A cysteine, with an arginine as its immediate neighbour, sat on a helix of the target, 7,8-dihydroneopterin aldolase from a Clostridiales bacterium. The binder was a 112-residue nanobody. All structures and binding effects described here were model predictions, not experimental findings.

Target sequence: MDKIVLKNMRFRSFSGVLSEEKAEGQNFVVTLTLELKEIPGCRTDKLSDTVDYGKVFAMTKEYVEHTSCDLIEYMAENIIIRIMRCFSLVERITCEIQKPTAPIDGDFDYMSVIIGRTRQELEPVL

Starting nanobody: EVQLVESGGGLVQAGGSLRLSCVASGITLGFDSLAWYRQPPGNERDWVATIFIDVTVEADSVKGRFTVSRDNAKNTLYLQMNSLEPEDTATYYCWDLDERIWGQGTLVTVSS

The predicted pose of the binder on its target:
């Protein structure tokens, strides 16, 4: 499988469980890994023969910045579904969402979720 | 009650244009994913185009020919279809991801 990676995209969102998170917002870091059987643009050198990662970035940005979720697991799942619906060449997506400030008493750099889904796993909702 | 109603389909010659509308009733169309799908005779539904807030994505087969848009004041999703080809013949449906509902469909027939 060939991979296209959008690494460490940074977006501001008002998602979260606490009222302070919803009021002030916070910065989320999103990494998407798109897996394809092959990328035809490798042979044709044509932009139309690959996944338009500019569109993938824009869709991710609009979802994260304009929706409010309680859980980053839910956010990751819905980003994956929306990308899968638009880019039929993609067989698997892995989405990592890092939340640098979490409402957890402790010393850590960040918490994250990593959600992976195949096209077959999502077929009922595509 | 919640409904999506497509209109604007019809018979058109190859190279022609049509504008489809999808009007929501009983709900306000969300700013999340709104999409057009089509079902050619005897085939499965195929995705055509999505508008997600201000981002549009089109299937390769219609890219450059079809444009999706919406008017939130009229609670309406649009599909502008230009340079129509016989393979565009299908029943066209709108889809709202958040409400998980389909419209009734509108038939587009493109003659050669």

Residues are numbered sequentially along each chain, not by an antibody scheme, and every mutation belongs to the binder. The starting nanobody, which could not be placed confidently on the target, served as the first working design.

## Variant 1: T50Y+V57M

This variant enlarged two CDR2 residues, neither of which had contacts that could be assigned. With T50Y+V57M in place, the working design was predicted to remain the better binder. The variant had no reliable pose either, so contacts offered no explanation, and both mutations were dropped.

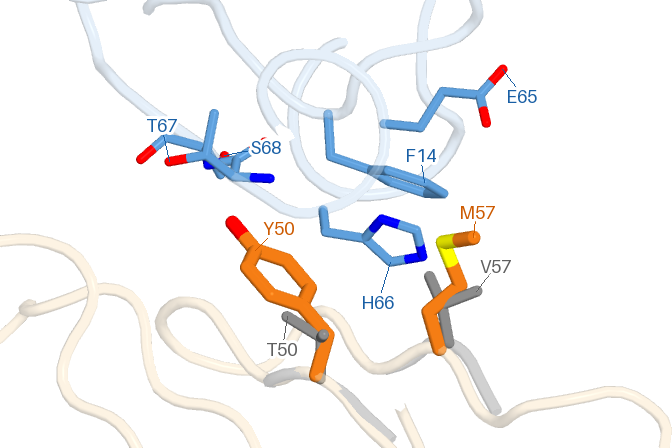
V57M and T50Y near target F14, H66 and T67, with the old binder overlaid on the new pose (old side chains gray, new ones orange, target residues blue). Here and below, any dashes link polar atoms that lie close in one sampled model; only those that persist from model to model count as bonds in the text.

## Variant 2: F52H+R100G

F52H put a more polar ring in CDR2, and R100G removed a positive charge from CDR3; neither original residue had a known partner. The pair lowered predicted affinity. The binder's position stayed uncertain, leaving the cause unclear, and the starting design was retained.

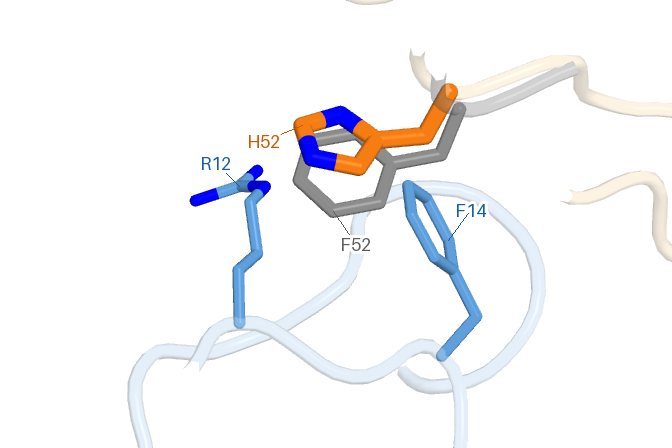
F52H near target R12 and F14, with the old binder overlaid on the new pose.

## Variant 3: I53L

I53, in CDR2, also lacked defined contacts. Applied to the working design, I53L strongly favored binding in the model. A credible pose emerged, with L53 resting against the target's helical E62. Leucine branches one carbon farther from the backbone than isoleucine, which may have suited the loop's shape or the glutamate's nonpolar stem. This became the working design.

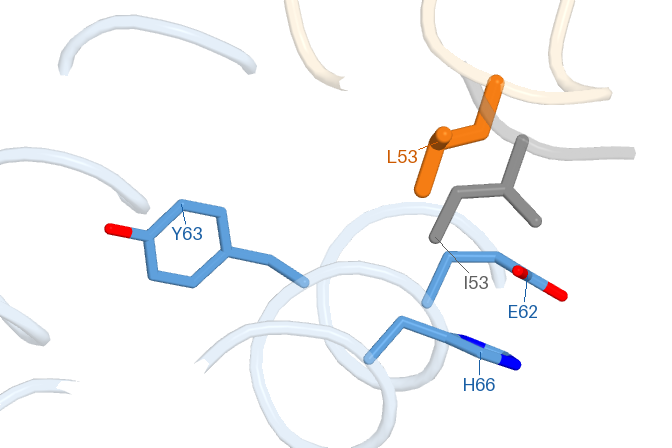
I53L beside target E62, Y63 and H66.

## Variant 4: D54Y+L97F

In CDR2, D54 lay close to the like-charged target E62. In CDR3, L97 leaned on target R85 and hydrogen-bonded to it through its own backbone. With D54Y+L97F, the working design was outperformed in the prediction.

The backbones of Y54 and L53 now bonded to E62, while L53 reached target H66 and F52 traded target Y63 for C86. F97 kept only the packing on R85, and binder S33 lost its hold on that arginine. Relief of charge repulsion was a plausible cause, though the mutations were not separated here. Both were carried forward.

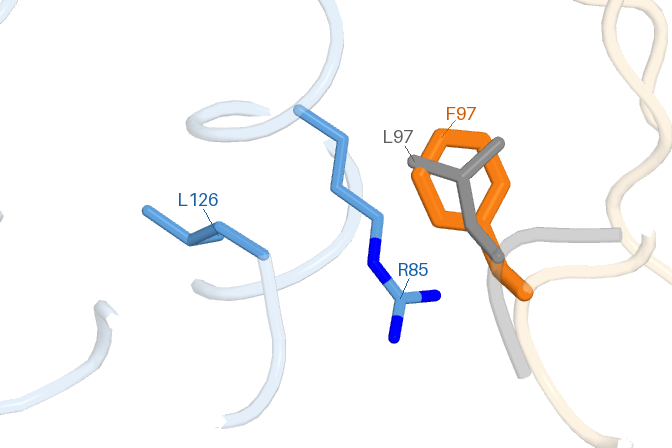
L97F beside target R85 and L126.

## Variant 5: F31N+F97N

F31, in CDR1, lay against target E62, Y63 and H66, with its backbone bonded to R82; F97 covered target R85. Exchanging both for asparagine sharply lowered predicted affinity, and the pose became unreliable. Small polar amides probably could not replace the rings' broad contact, although either mutation might have been responsible. Neither was kept.

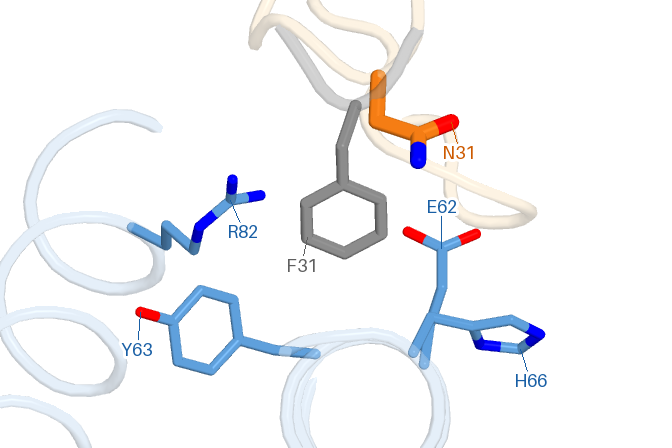
F31N overlaid on the earlier pose, beside target E62, Y63, H66 and R82.

## Variant 6: L53G+F97L

L53 touched target E62 and H66 and made a backbone bond to E62, while F97 lay on R85. Applied together, L53G+F97L heavily disfavored computed binding. No dependable pose remained. Glycine removed a packing side chain and probably loosened CDR2, but the two mutations' shares could not be told apart. The working design stood.

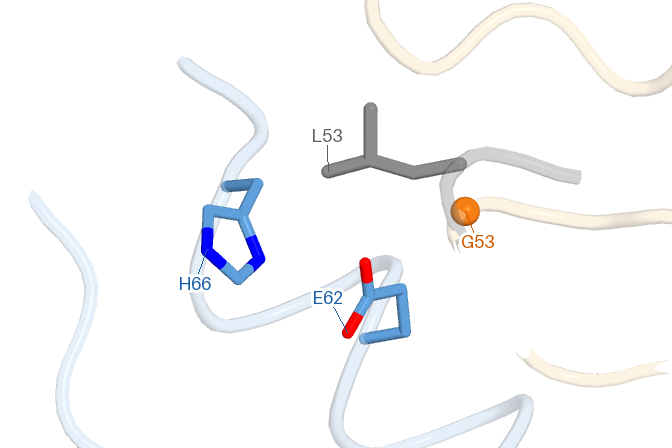
L53G beside target E62 and H66.

## Variant 7: Y54A+F97D

This variant shortened Y54, whose backbone bonded to target E62, and put an acid in place of the F97 ring on target R85. Against Y54A+F97D, the working design was predicted to be the better binder by far. The variant could not be placed with confidence and was discarded. Aspartate might have paired with arginine, but any such attraction apparently did not offset what the two mutations removed.

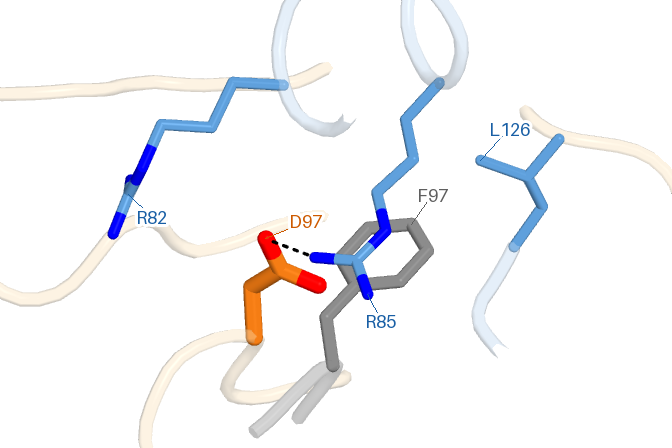
F97D beside target R82, R85 and L126.

## Variant 8: F31D+F52R

F31 contacted target E62, Y63, H66 and R82, and F52 lay against M59, R82 and C86. Charging both positions greatly reduced modelled affinity and left no trustworthy pose. In the earlier arrangement, D31 would have faced target E62 and R52 would have faced target R82, so like-charge repulsion may have compounded the lost packing. The pair was dropped.

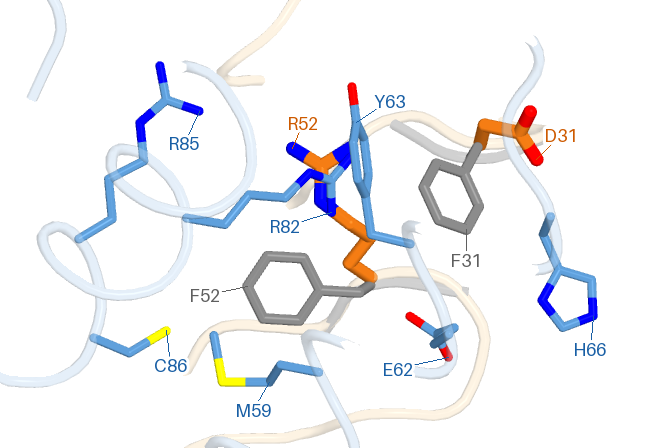
F52R and F31D overlaid on the earlier pose, beside target M59, E62, H66, R82 and C86.

## Variant 9: F52V+L53Y

This variant shrank F52, which touched target M59, R82 and C86, and enlarged L53, which touched E62 and H66. The combination disfavored binding in the model.

The binder shifted. V52 met target M59, E62 and Y63, and Y53 kept its predecessor's packing partners while bonding to the H66 backbone. Binder V57, W95 and F97 gained contacts with target K55, R85 and I81, respectively, but the backbone bonds from positions 53 to 55 to E62 disappeared. Losing reach toward R82 and C86 may have outweighed the gains. Neither mutation was kept.

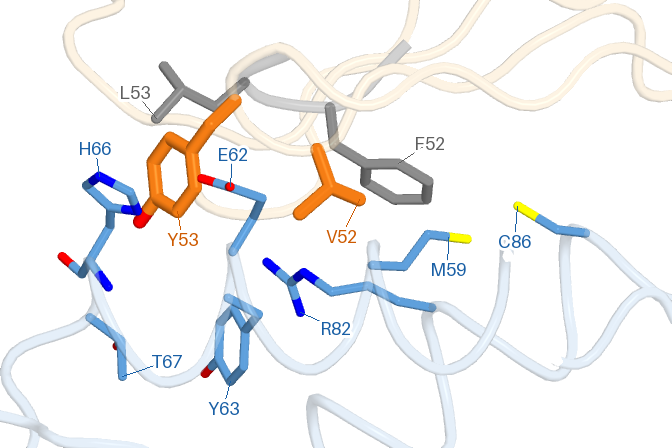
F52V and L53Y beside target M59, E62, Y63, H66, R82 and C86.

## Variant 10: Y54F

Y54 engaged target E62 through its backbone. With Y54F, the working design was roughly matched as a predicted binder. F54 preserved that bond and settled against E62 and H66, while F97 reached target L126. The hydroxyl therefore seemed dispensable, and the added contacts brought no clear benefit. Y54 stayed.

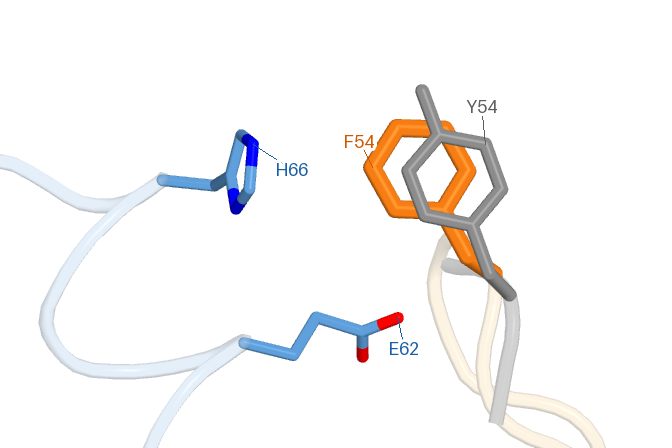
Y54F beside target E62 and H66.

## Variant 11: V57W+F97N

V57 nestled against target C86 and F87, and F97 against R85. V57W+F97N cut predicted affinity steeply, and the model could no longer settle on a pose. Tryptophan may have crowded the valine's niche, but F97N, shared with variant 5, could also have accounted for the loss. Both were dropped.

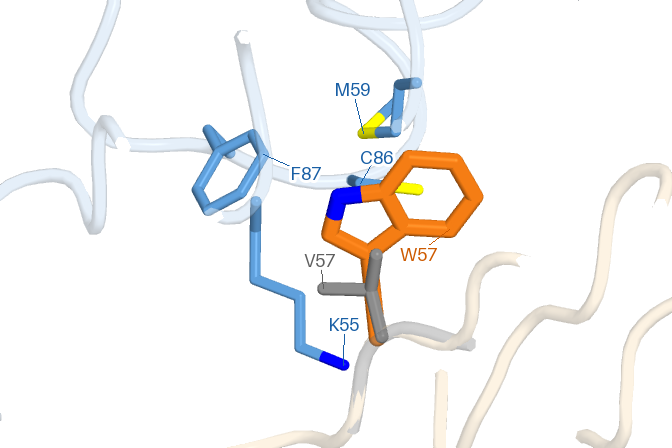
V57W overlaid on the earlier pose, beside target K55, M59, C86 and F87.

## Variant 12: F52L+F97L

Here leucine replaced both F52, on target M59, R82 and C86, and F97, on R85. Applied to the working design, the pair strongly disfavored computed binding. With no reliable pose, the reason remained uncertain, but nonpolar character alone appeared insufficient at one or both positions. The working design was unchanged.

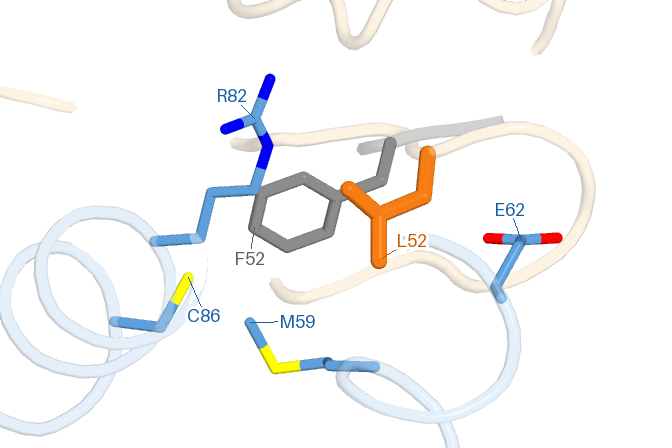
F52L beside target M59, E62, R82 and C86.

## Variant 13: F52E+T56S

F52 faced target M59, R82 and C86, while T56, also in CDR2, made a backbone bond to target K55. With F52E+T56S, the working design was predicted to be outperformed.

E52 retained all three packing partners and added a salt bridge to R82, and S56 kept the K55 bond. Binder S33 regained its bond and packing with R85, and F97 touched L126. Meanwhile, L53 left H66, and positions 53 and 54 lost their backbone bonds to E62. Glutamate's ability to pack with its stem and pair with its tip was the likeliest explanation, although T56S was never tested alone. This became the working design.

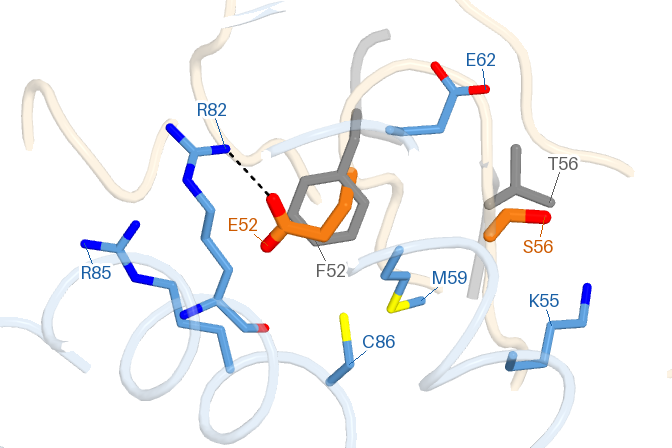
F52E and T56S beside target K55, M59, R82, R85 and C86.

## Variant 14: T50G+V57A

T50 touched target C86, and V57 lay among K55, M59, C86 and F87. Trimming both greatly lowered predicted affinity. G50 made no lasting contact, and A57 reached only C86 and F87. New contacts from binder S33, W47 and L53 to target R82, C86 and H66, respectively, did not compensate, suggesting that this largely nonpolar patch needed filling. The pair was discarded.

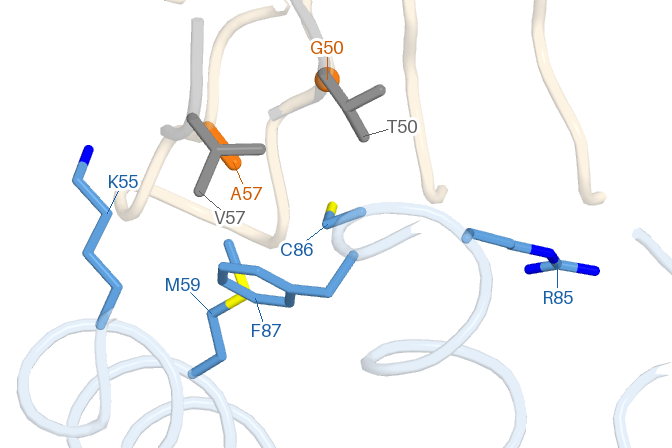
V57A and T50G beside target K55, M59, C86 and F87.

## Variant 15: F97L

F97 spanned target R85 and L126. Applied alone, F97L was about binding-neutral in the model. L97 lost L126 but still lay on R85 and regained its backbone bond there. Binder R100 gave up a bond to the target's P124 backbone and approached the like-charged R85.

Leucine thus seemed adequate, pointing toward D54Y as the main contributor in variant 4, L53G in variant 6 and F52L in variant 12, though the surrounding sequence had since changed. F97 stayed.

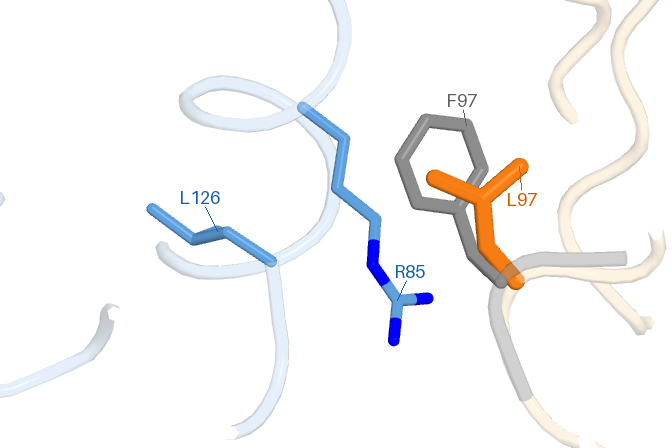
F97L beside target R85 and L126.

## Variant 16: E52L+F97N

E52 paired with target R82 and touched M59 and C86, while F97 covered R85 and L126. Compared with E52L+F97N, the working design was expected to bind far better. The variant had no credible pose and was dropped. Losing the salt bridge, the packing at position 97, or both could have explained the result.

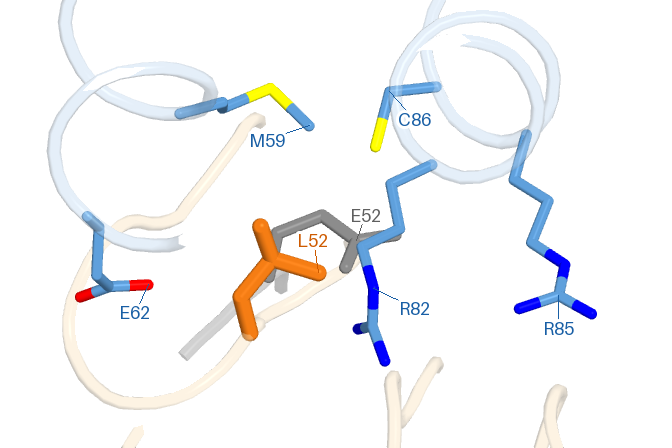
E52L beside target M59, E62, R82, R85 and C86.

## What the target wanted

The best design was variant 13, carrying F52E+I53L+D54Y+T56S+L97F. It had a confidently modelled interface and was predicted to bind far better than the start.

Final nanobody: EVQLVESGGGLVQAGGSLRLSCVASGITLGFDSLAWYRQPPGNERDWVATIELYVSVEADSVKGRFTVSRDNAKNTLYLQMNSLEPEDTATYYCWDFDERIWGQGTLVTVSS

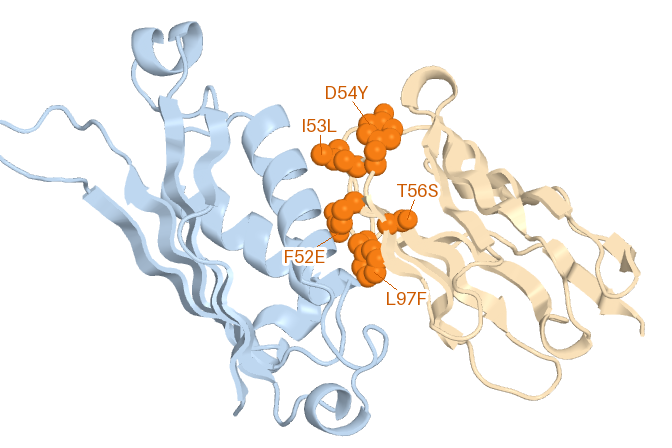
The final complex, with the target pale blue, the binder pale orange and side chains changed from the start as orange spheres.

CDR2 carried much of the interface. The predictions favored glutamate at binder position 52 to pair with target R82, leucine at 53 against E62, and an uncharged ring at 54. Compact side chains, T50 and V57, suited the patch around target C86, with V55 against A58 and M59 and the S56 backbone bonded to K55.

Target R85 gathered a hydrogen bond from binder S33, a salt bridge from D98, and packing from position 97, where phenylalanine or leucine served. Binder F31 touched target T67 and bonded to R82 through its backbone, while R100 bonded to the P124 backbone. Framework D60 remained near the like-charged target D49, a possible liability that went untested.

The predictions argued against like charges facing target E62 or R82, small polar residues at binder positions 31 and 97, leucine at 52, and stripping back 50, 53 or 57. Those cautions came from paired mutations, so each was less certain than the single-mutation preference for leucine over isoleucine at 53.